Scientist: The target is a DUF3077 domain-containing protein from Pseudomonas: MNRLPSTETAAVPFTDGLFSVCPGADVSDALEHASNILGCMHELTITVSESERPGVEVFAIQYLNEMAKALVDSAVQGMLARGRGR

The starting design is a 94-residue minibinder: GLTAEERRRTRRLLRAVIEGLKEAYEAEGGDLPAALDRLIEELEEAPEDEDDRRARLFLAAAMARAFFPDSERAREALEELRRNPPPDWLFEIV

Predicted starting complex, target first:
């Protein structure tokens, strides 16, 4: 039973609209995924500074950032929509 | 929210894909489009947990599709993933 009213994610397209964050999911799940991705990106930034060929790490950071940002934006849009009494 | 185990599993998944890309990059002589195609092919045939396999495949194919639109392997992988998406992965293919 006991599910608190949840704030739901909004659809947020990324990668030129090829992909989207799924709407209607639990905002807390989206933020936890974003936190994991940001953690991986942090580890990669440390590796970049020590790497002789940082191009692969930079490439990965760039795409992971796009995913994490979309998840955060989806959570923010969901929270703003809930605040408007939807 | 994710359980602690789910969070650790997701972190391991992300690291594994990146390490696989680095290995493919070296194997392909620093050719990133070829490395991504190689990684996608390896993930399509991996005998691992099907849910983990699809999640890794999505990340590799999405990166390839985003930056190298001529990749046939990425397009084909994403078409399959649209029909059989990875669970618990809050992304959809439009």
């Amino acid at each position: 039973m006991n599910r608190l009213p949840s704030t739901e994610t909004a659809a947020v397209p990324f990668t030129d609209g090829l992909f989207s964050v799924c709407p209607g999911a639990d905002v807390s799940d989206a933020l936890e995924h974003a936190s994991n991705i940001l953690g991986c990106m942090h580890e990669l930034t440390i590796t970049v500074s020590e790497s002789e060929r940082p191009g692969v790490e930079v490439f990965a950071i760039q795409y992971l950032n796009e995913m994490a940002k979309a998840l955060v934006d989806s959570a923010v849009q969901g929270m703003l929509a809930r605040g408007r009494g939807r | 929210g994710l359980t602690a185990e789910e969070r650790r599993r997701t972190r391991r998944l992300l690291r594994a894909v990146i390490e696989g890309l680095k290995e493919a990059y070296e194997a392909e002589g620093g050719d990133l489009p070829a490395a991504l195609d190689r990684l996608i092919e390896e993930l399509e045939e991996a005998p691992e947990d099907e849910d983990d396999r699809r999640a890794r495949l999505f990340l590799a194919a999405a990166m390839a599709r985003a930056f190298f639109p001529d990749s046939e392997r990425a397009r084909e992988a994403l078409e399959e993933l649209r029909r059989n998406p990875p669970p618990d992965w809050l992304f959809e293919i439009v």

How does it sit?

Colleague: The structures and binding outcomes here all come from modelled complexes, not measurements. The binder's first helix runs along target N36, I37, C40 and L44, with R7, R15 and K22 forming salt bridges to target E32, E43 and E57. Its third helix covers target F19, F59, Y63 and M67. Its tail, residues 90 to 94, pairs backbone to backbone with target L18, S20 and C22. Each variant is compared with the parent, the best design so far.

Scientist: Take R7Q, F58L and I93V. R7 has that salt bridge, and F58 and I93 both touch target F19. Does this variant bind more tightly?

Colleague: No, predicted binding is weaker. Q7 has only a hydrogen bond to target E32, and L58 makes no lasting contact, though V93 still reaches F19. Losing a charge pair or an aromatic contact could each account for it.

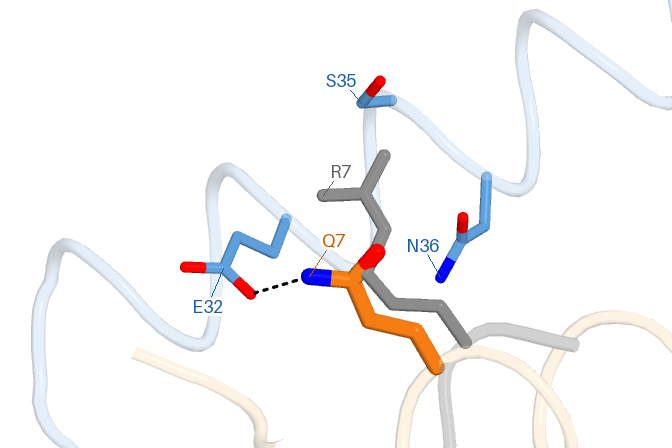
R7Q near target E32, S35 and N36, with the old side chain gray, the new one orange and target residues blue. Here and below, any dashes link polar atoms that lie close in one sampled model; some don't hold up in repeat predictions, and the text doesn't count them.

Scientist: F68 rests against target F59, and I93 against F19. Do F68L and I93F reduce affinity?

Colleague: Yes, predicted affinity falls sharply. L68 loses the target, while F93 stays on F19. The missing ring contact may matter, as may replacing a strand-friendly isoleucine with something bulkier.

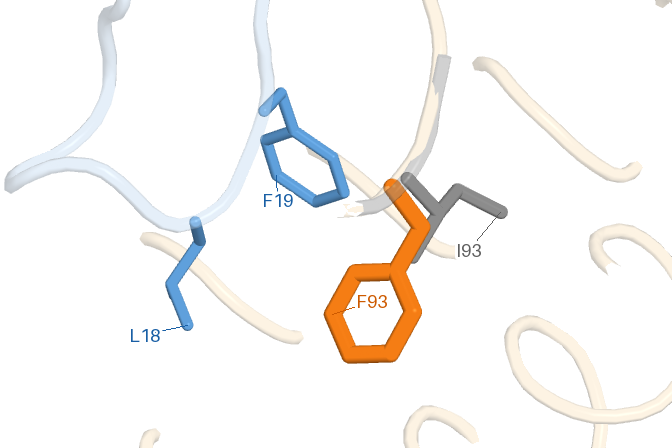
I93F beside target L18 and F19.

Scientist: Would R11P, F58P and V94A compromise the hold? R11 touches target N36, F58 touches F19, and V94 touches L18 and F19.

Colleague: Yes, severely, in the prediction. P11 keeps its contact, but P58 and A94 both lose target F19. Both prolines also fall in helices, where they cannot donate a backbone hydrogen bond, so the fold may suffer too.

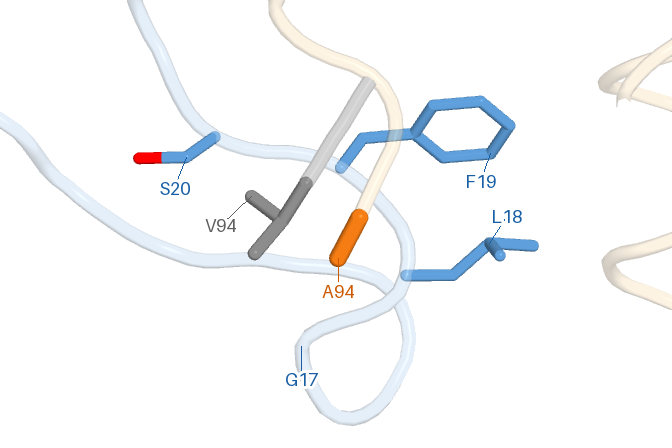
V94A with target G17, L18, F19 and S20.

Scientist: Is the interaction reinforced by F58L and L59V? F58 meets target F19, and L59 lies against Y63 and M67.

Colleague: No, it is predicted to be badly undermined. Neither new residue keeps a steady target contact. The smaller side chains probably leave this hydrophobic patch underfilled, and valine suits a helix less well than leucine.

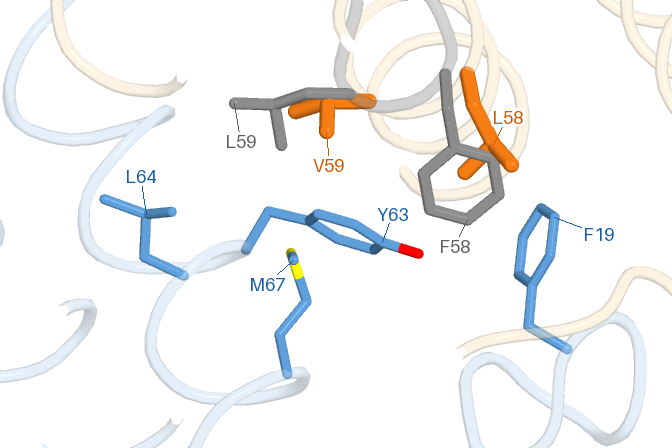
L59V and F58L with target F19, Y63, L64 and M67.

Scientist: P33, in the binder's second helix, has no regular contact with the target. Is P33A worth it?

Colleague: Probably, yes. A gain in binding is predicted, and this becomes the parent. A33 makes no contact either, though binder Y25 now reaches target G55. The contacts explain little, but alanine may steady the helix that presents binder L32 to target F59.

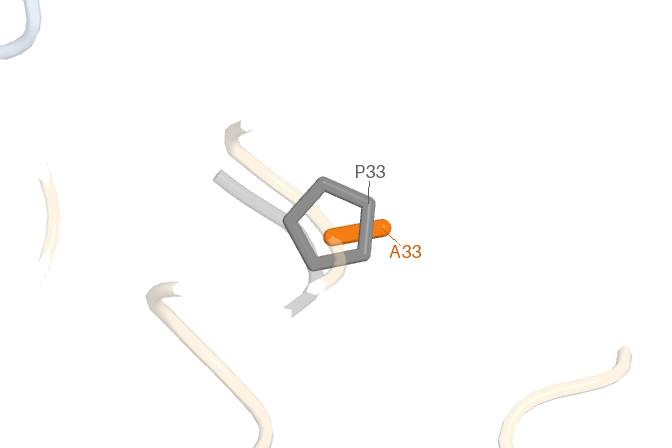
P33A, with no target residue close enough to be drawn.

Scientist: In this parent, K22 touches target V56 and pairs with E57, while A62 sits against F19 and Y63. With K22R and A62S, is binding tighter?

Colleague: Yes, it is predicted to be tighter, and both mutations carry forward. R22 keeps the lysine's contacts. S62 stays small and adds a hydrogen bond to target Y63, a plausible benefit, though the mutations come together. Target F19 also gains a contact from binder R65 and loses the one from F58, so that F58 contact seems dispensable here.

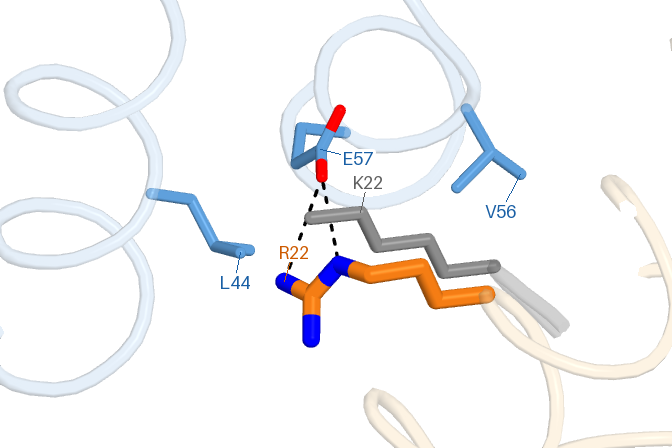
K22R near target L44, V56 and E57.

Scientist: L2 nestles against target D29, E32 and H33, R7 pairs with E32, and E92 lies along S20 and C22. Do L2A, R7S and E92K reduce affinity?

Colleague: No, predicted affinity seems steady, and the parent stays. A2 touches less, but S7 hydrogen-bonds to target E32 and N36, and binder R11 gains a salt bridge to E43, perhaps compensating. K92 keeps its strand pairing despite the reversed charge, which suggests the backbone matters most there.

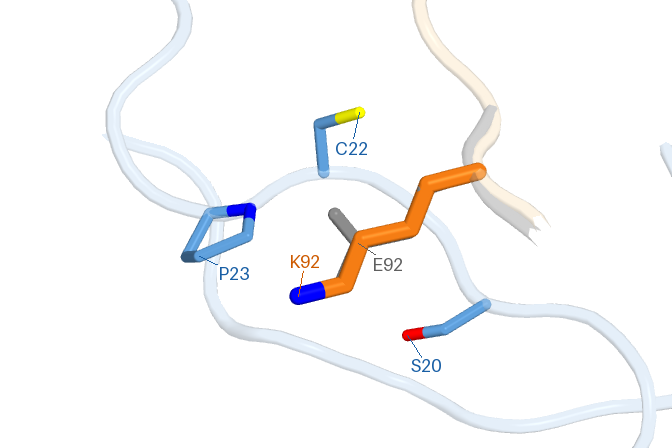
E92K beside target S20, C22 and P23.

Scientist: Would R22K and L32Y compromise the hold? R22 meets target V56 and E57, and L32 touches F59.

Colleague: Yes, the modelled hold loosens. K22 keeps the salt bridge but loses target V56, while Y32 touches both V56 and F59. Tyrosine may be too bulky or polar for that spot, but this variant cannot separate the two mutations.

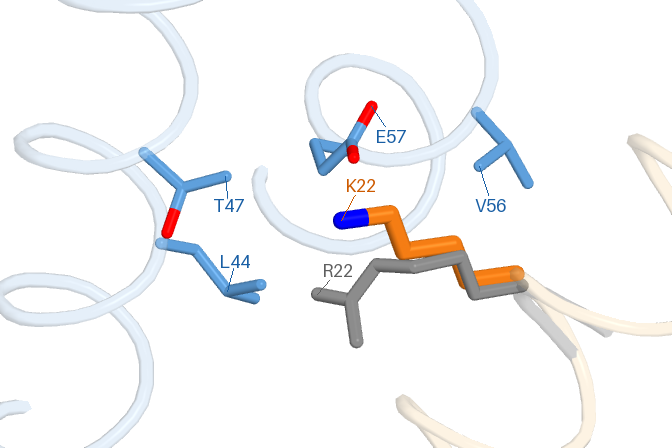
R22K with target L44, T47, V56 and E57.

Scientist: Is the interaction reinforced by R7K, R11K and R65L? R7 pairs with target E32, R11 grazes N36, and R65 lies across L18 and F19.

Colleague: No, it is predicted to be left much as it is, so the parent stays. K7 loses the salt bridge, K11 settles against target N36, and L65 keeps both contacts. Leucine can probably stand in because arginine's hydrocarbon stem does the packing there.

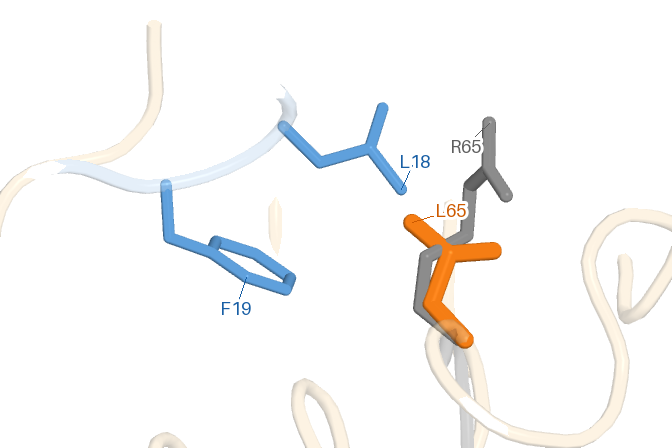
R65L against target L18 and F19.

Scientist: What about R11H alone, where the arginine only brushes target N36? Worth it?

Colleague: Probably not; binding is predicted to fall. H11 gains a hydrogen bond to target E43, while binder L2 loses its packing against D29. The contacts don't clearly explain the drop. Since the lysine variant holds up, a flexible, positive side chain may suit this acidic neighbourhood better.

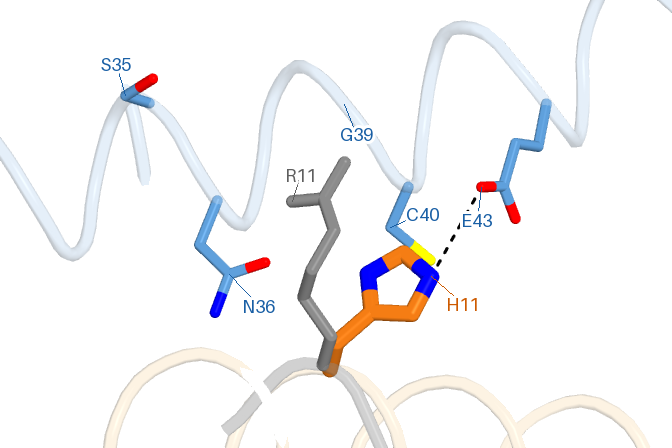
R11H among target S35, N36, G39, C40 and E43.

Scientist: Now pair R22K with W89N. R22 meets target V56 and E57, and W89, in a loop, only skims C22. Is binding tighter?

Colleague: No, predicted binding is essentially unchanged, and the parent stays. K22 keeps both partners, and N89 is as peripheral as the tryptophan. Either positive residue seems to serve at 22, which points toward L32Y for the earlier loss and A62S for the earlier gain, without isolating either.

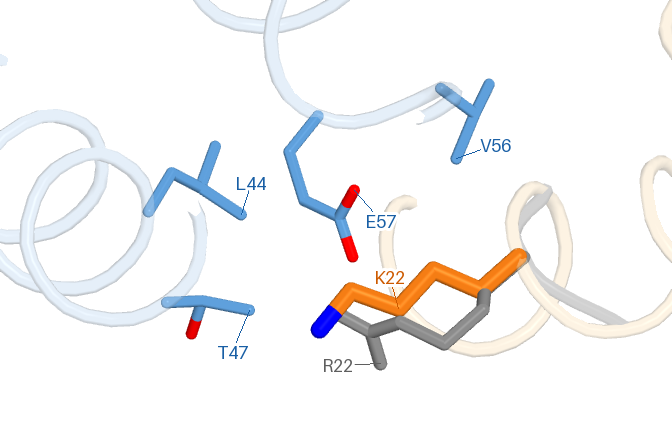
R22K beside target L44, T47, V56 and E57.

Scientist: L59 touches target M67, L78 touches F19, and L90 sits among A30, H33 and L71. Do L59F, L78F and L90I reduce affinity?

Colleague: Yes, predicted affinity drops steeply. F59 in the binder reaches target Y63, L64 and M67, F78 keeps F19, and I90 loses A30. Meanwhile binder R65 loses target F19, and binder F67 loses Y63. The two larger rings may crowd their neighbours, so added contacts need not mean a better fit.

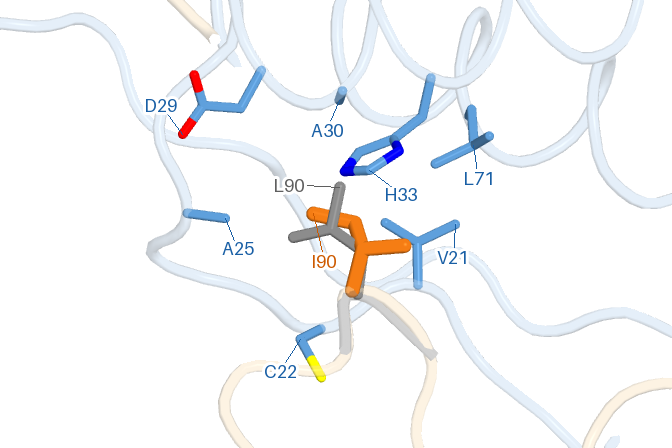
L90I with target V21, C22, A25, D29, A30, H33 and L71.

Scientist: Would F58T and F91Y compromise the hold? F58 now just grazes target F19 and M67, while F91 sits among F14, V21, M67 and L71.

Colleague: Yes, a large loss is predicted. T58 makes no lasting contact. Y91 keeps its neighbours and hydrogen-bonds to the backbone of target M67, but burying a hydroxyl in that greasy pocket may cost more than it returns. F58 might also support the binder's own fold: every variant replacing it fares worse, though always with other mutations.

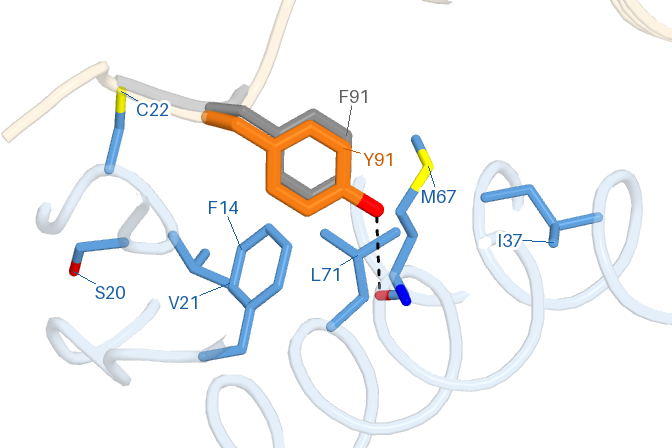
F91Y among target F14, S20, V21, C22, I37, M67 and L71.

Scientist: Y25 touches target G55 and V56, and E92 lies along S20 and C22. Is the interaction reinforced by Y25W and E92D?

Colleague: No, the prediction leaves it about level, and the parent stays. W25 extends to target F59, while D92 loses its packing against S20 but keeps the backbone pairing. Both positions seem tolerant, unless small effects cancel.

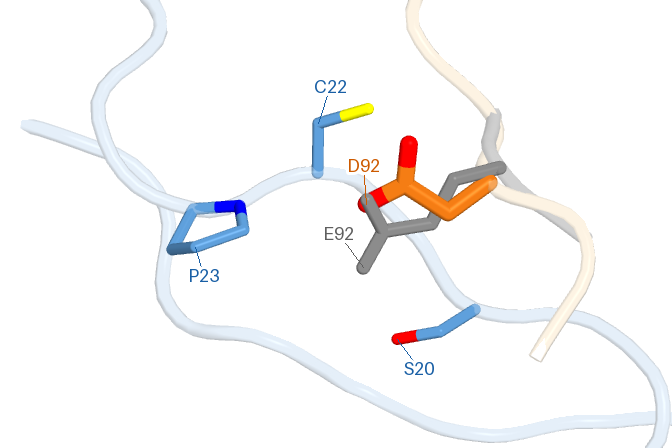
E92D near target S20, C22 and P23.

Scientist: Are T10E, D70G and L90P worth it? T10 touches target N36, and D70 is in a loop with no steady contact. L90 pairs with the backbone of target C22 and touches A30, H33 and L71.

Colleague: Probably, yes. Binding is predicted to improve, making this the parent. E10 hydrogen-bonds to target H33 and N36, and G70 stays clear of the target. P90 loses A30 but keeps the rest, including the backbone pairing. The longer glutamate may anchor the first helix, and proline may stiffen the approach to the strand, but no mutation can take sole credit.

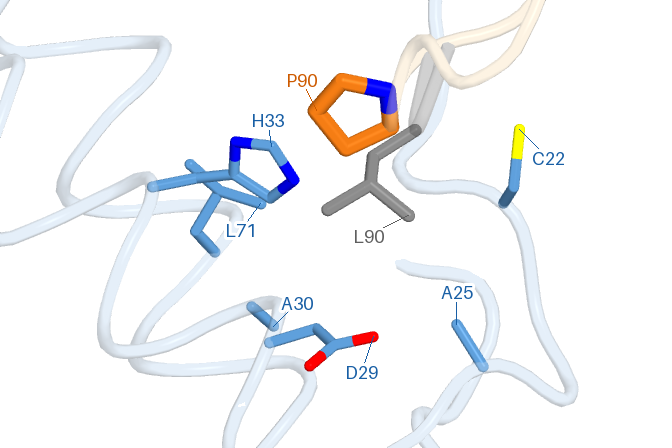
L90P with target C22, A25, D29, A30, H33 and L71.

Scientist: L2 lies against target D29, E32 and H33, and L14 against N36, I37 and C40. With L2S and L14S, is binding tighter?

Colleague: No, predicted binding is weaker. S2 loses the target, binder G1 loses its backbone hydrogen bonds, and S14 keeps only target C40. Small polar residues probably cannot cover the surface these leucines do. The earlier variant with alanine at 2 holds up, which hints that L14 matters more.

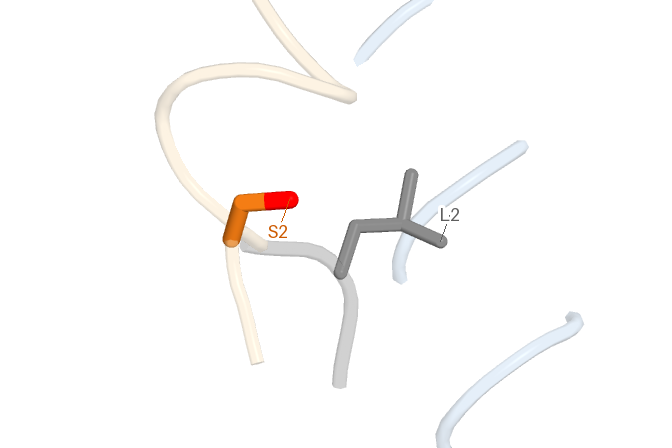
L2S, with the old binder laid onto the new pose and no target residue close enough to be drawn.

Scientist: Which design comes out best overall?

Colleague: The one carrying T10E, K22R, P33A, A62S, D70G and L90P. Its modelled interface is confident, and it is predicted to bind far better than the start: GLTAEERRRERRLLRAVIEGLREAYEAEGGDLAAALDRLIEELEEAPEDEDDRRARLFLAASMARAFFPGSERAREALEELRRNPPPDWPFEIV

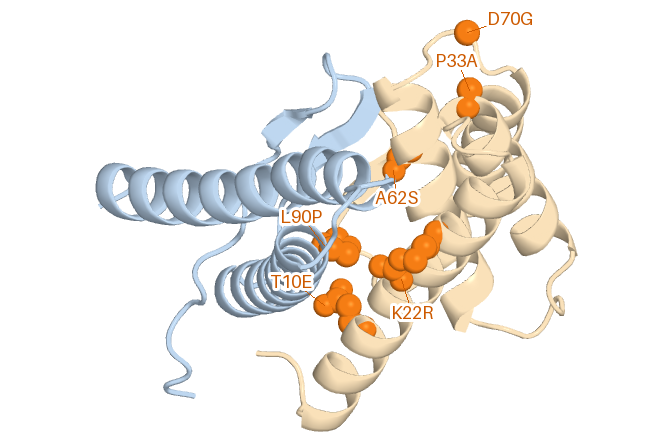
The final complex, with the target pale blue, the binder pale orange and side chains that differ from the start as orange spheres.

Scientist: So what does this target want from a binder?

Colleague: The predictions favor a tail paired with the backbone of target L18, S20 and C22, with phenylalanine at binder 91 in the hydrophobic pocket and isoleucine and valine at 93 and 94 against target F19. They favor leucine at binder 14, 32 and 59, phenylalanine kept at 58 and 68, and a small hydrogen-bonding residue at 62 facing target Y63. Along the first helix, the best design offers glutamate at 10 to target H33 and N36, and positive residues at 15 and 22 to target E43 and E57. Binder positions 65, 89 and 92 appear forgiving.

Most of these preferences are inferred from combined mutations. With that caveat, the predictions argue against prolines within helices, histidine at 11, a hydroxyl on the ring at 91, and either shrinking or enlarging the leucines that meet the target's hydrophobic face.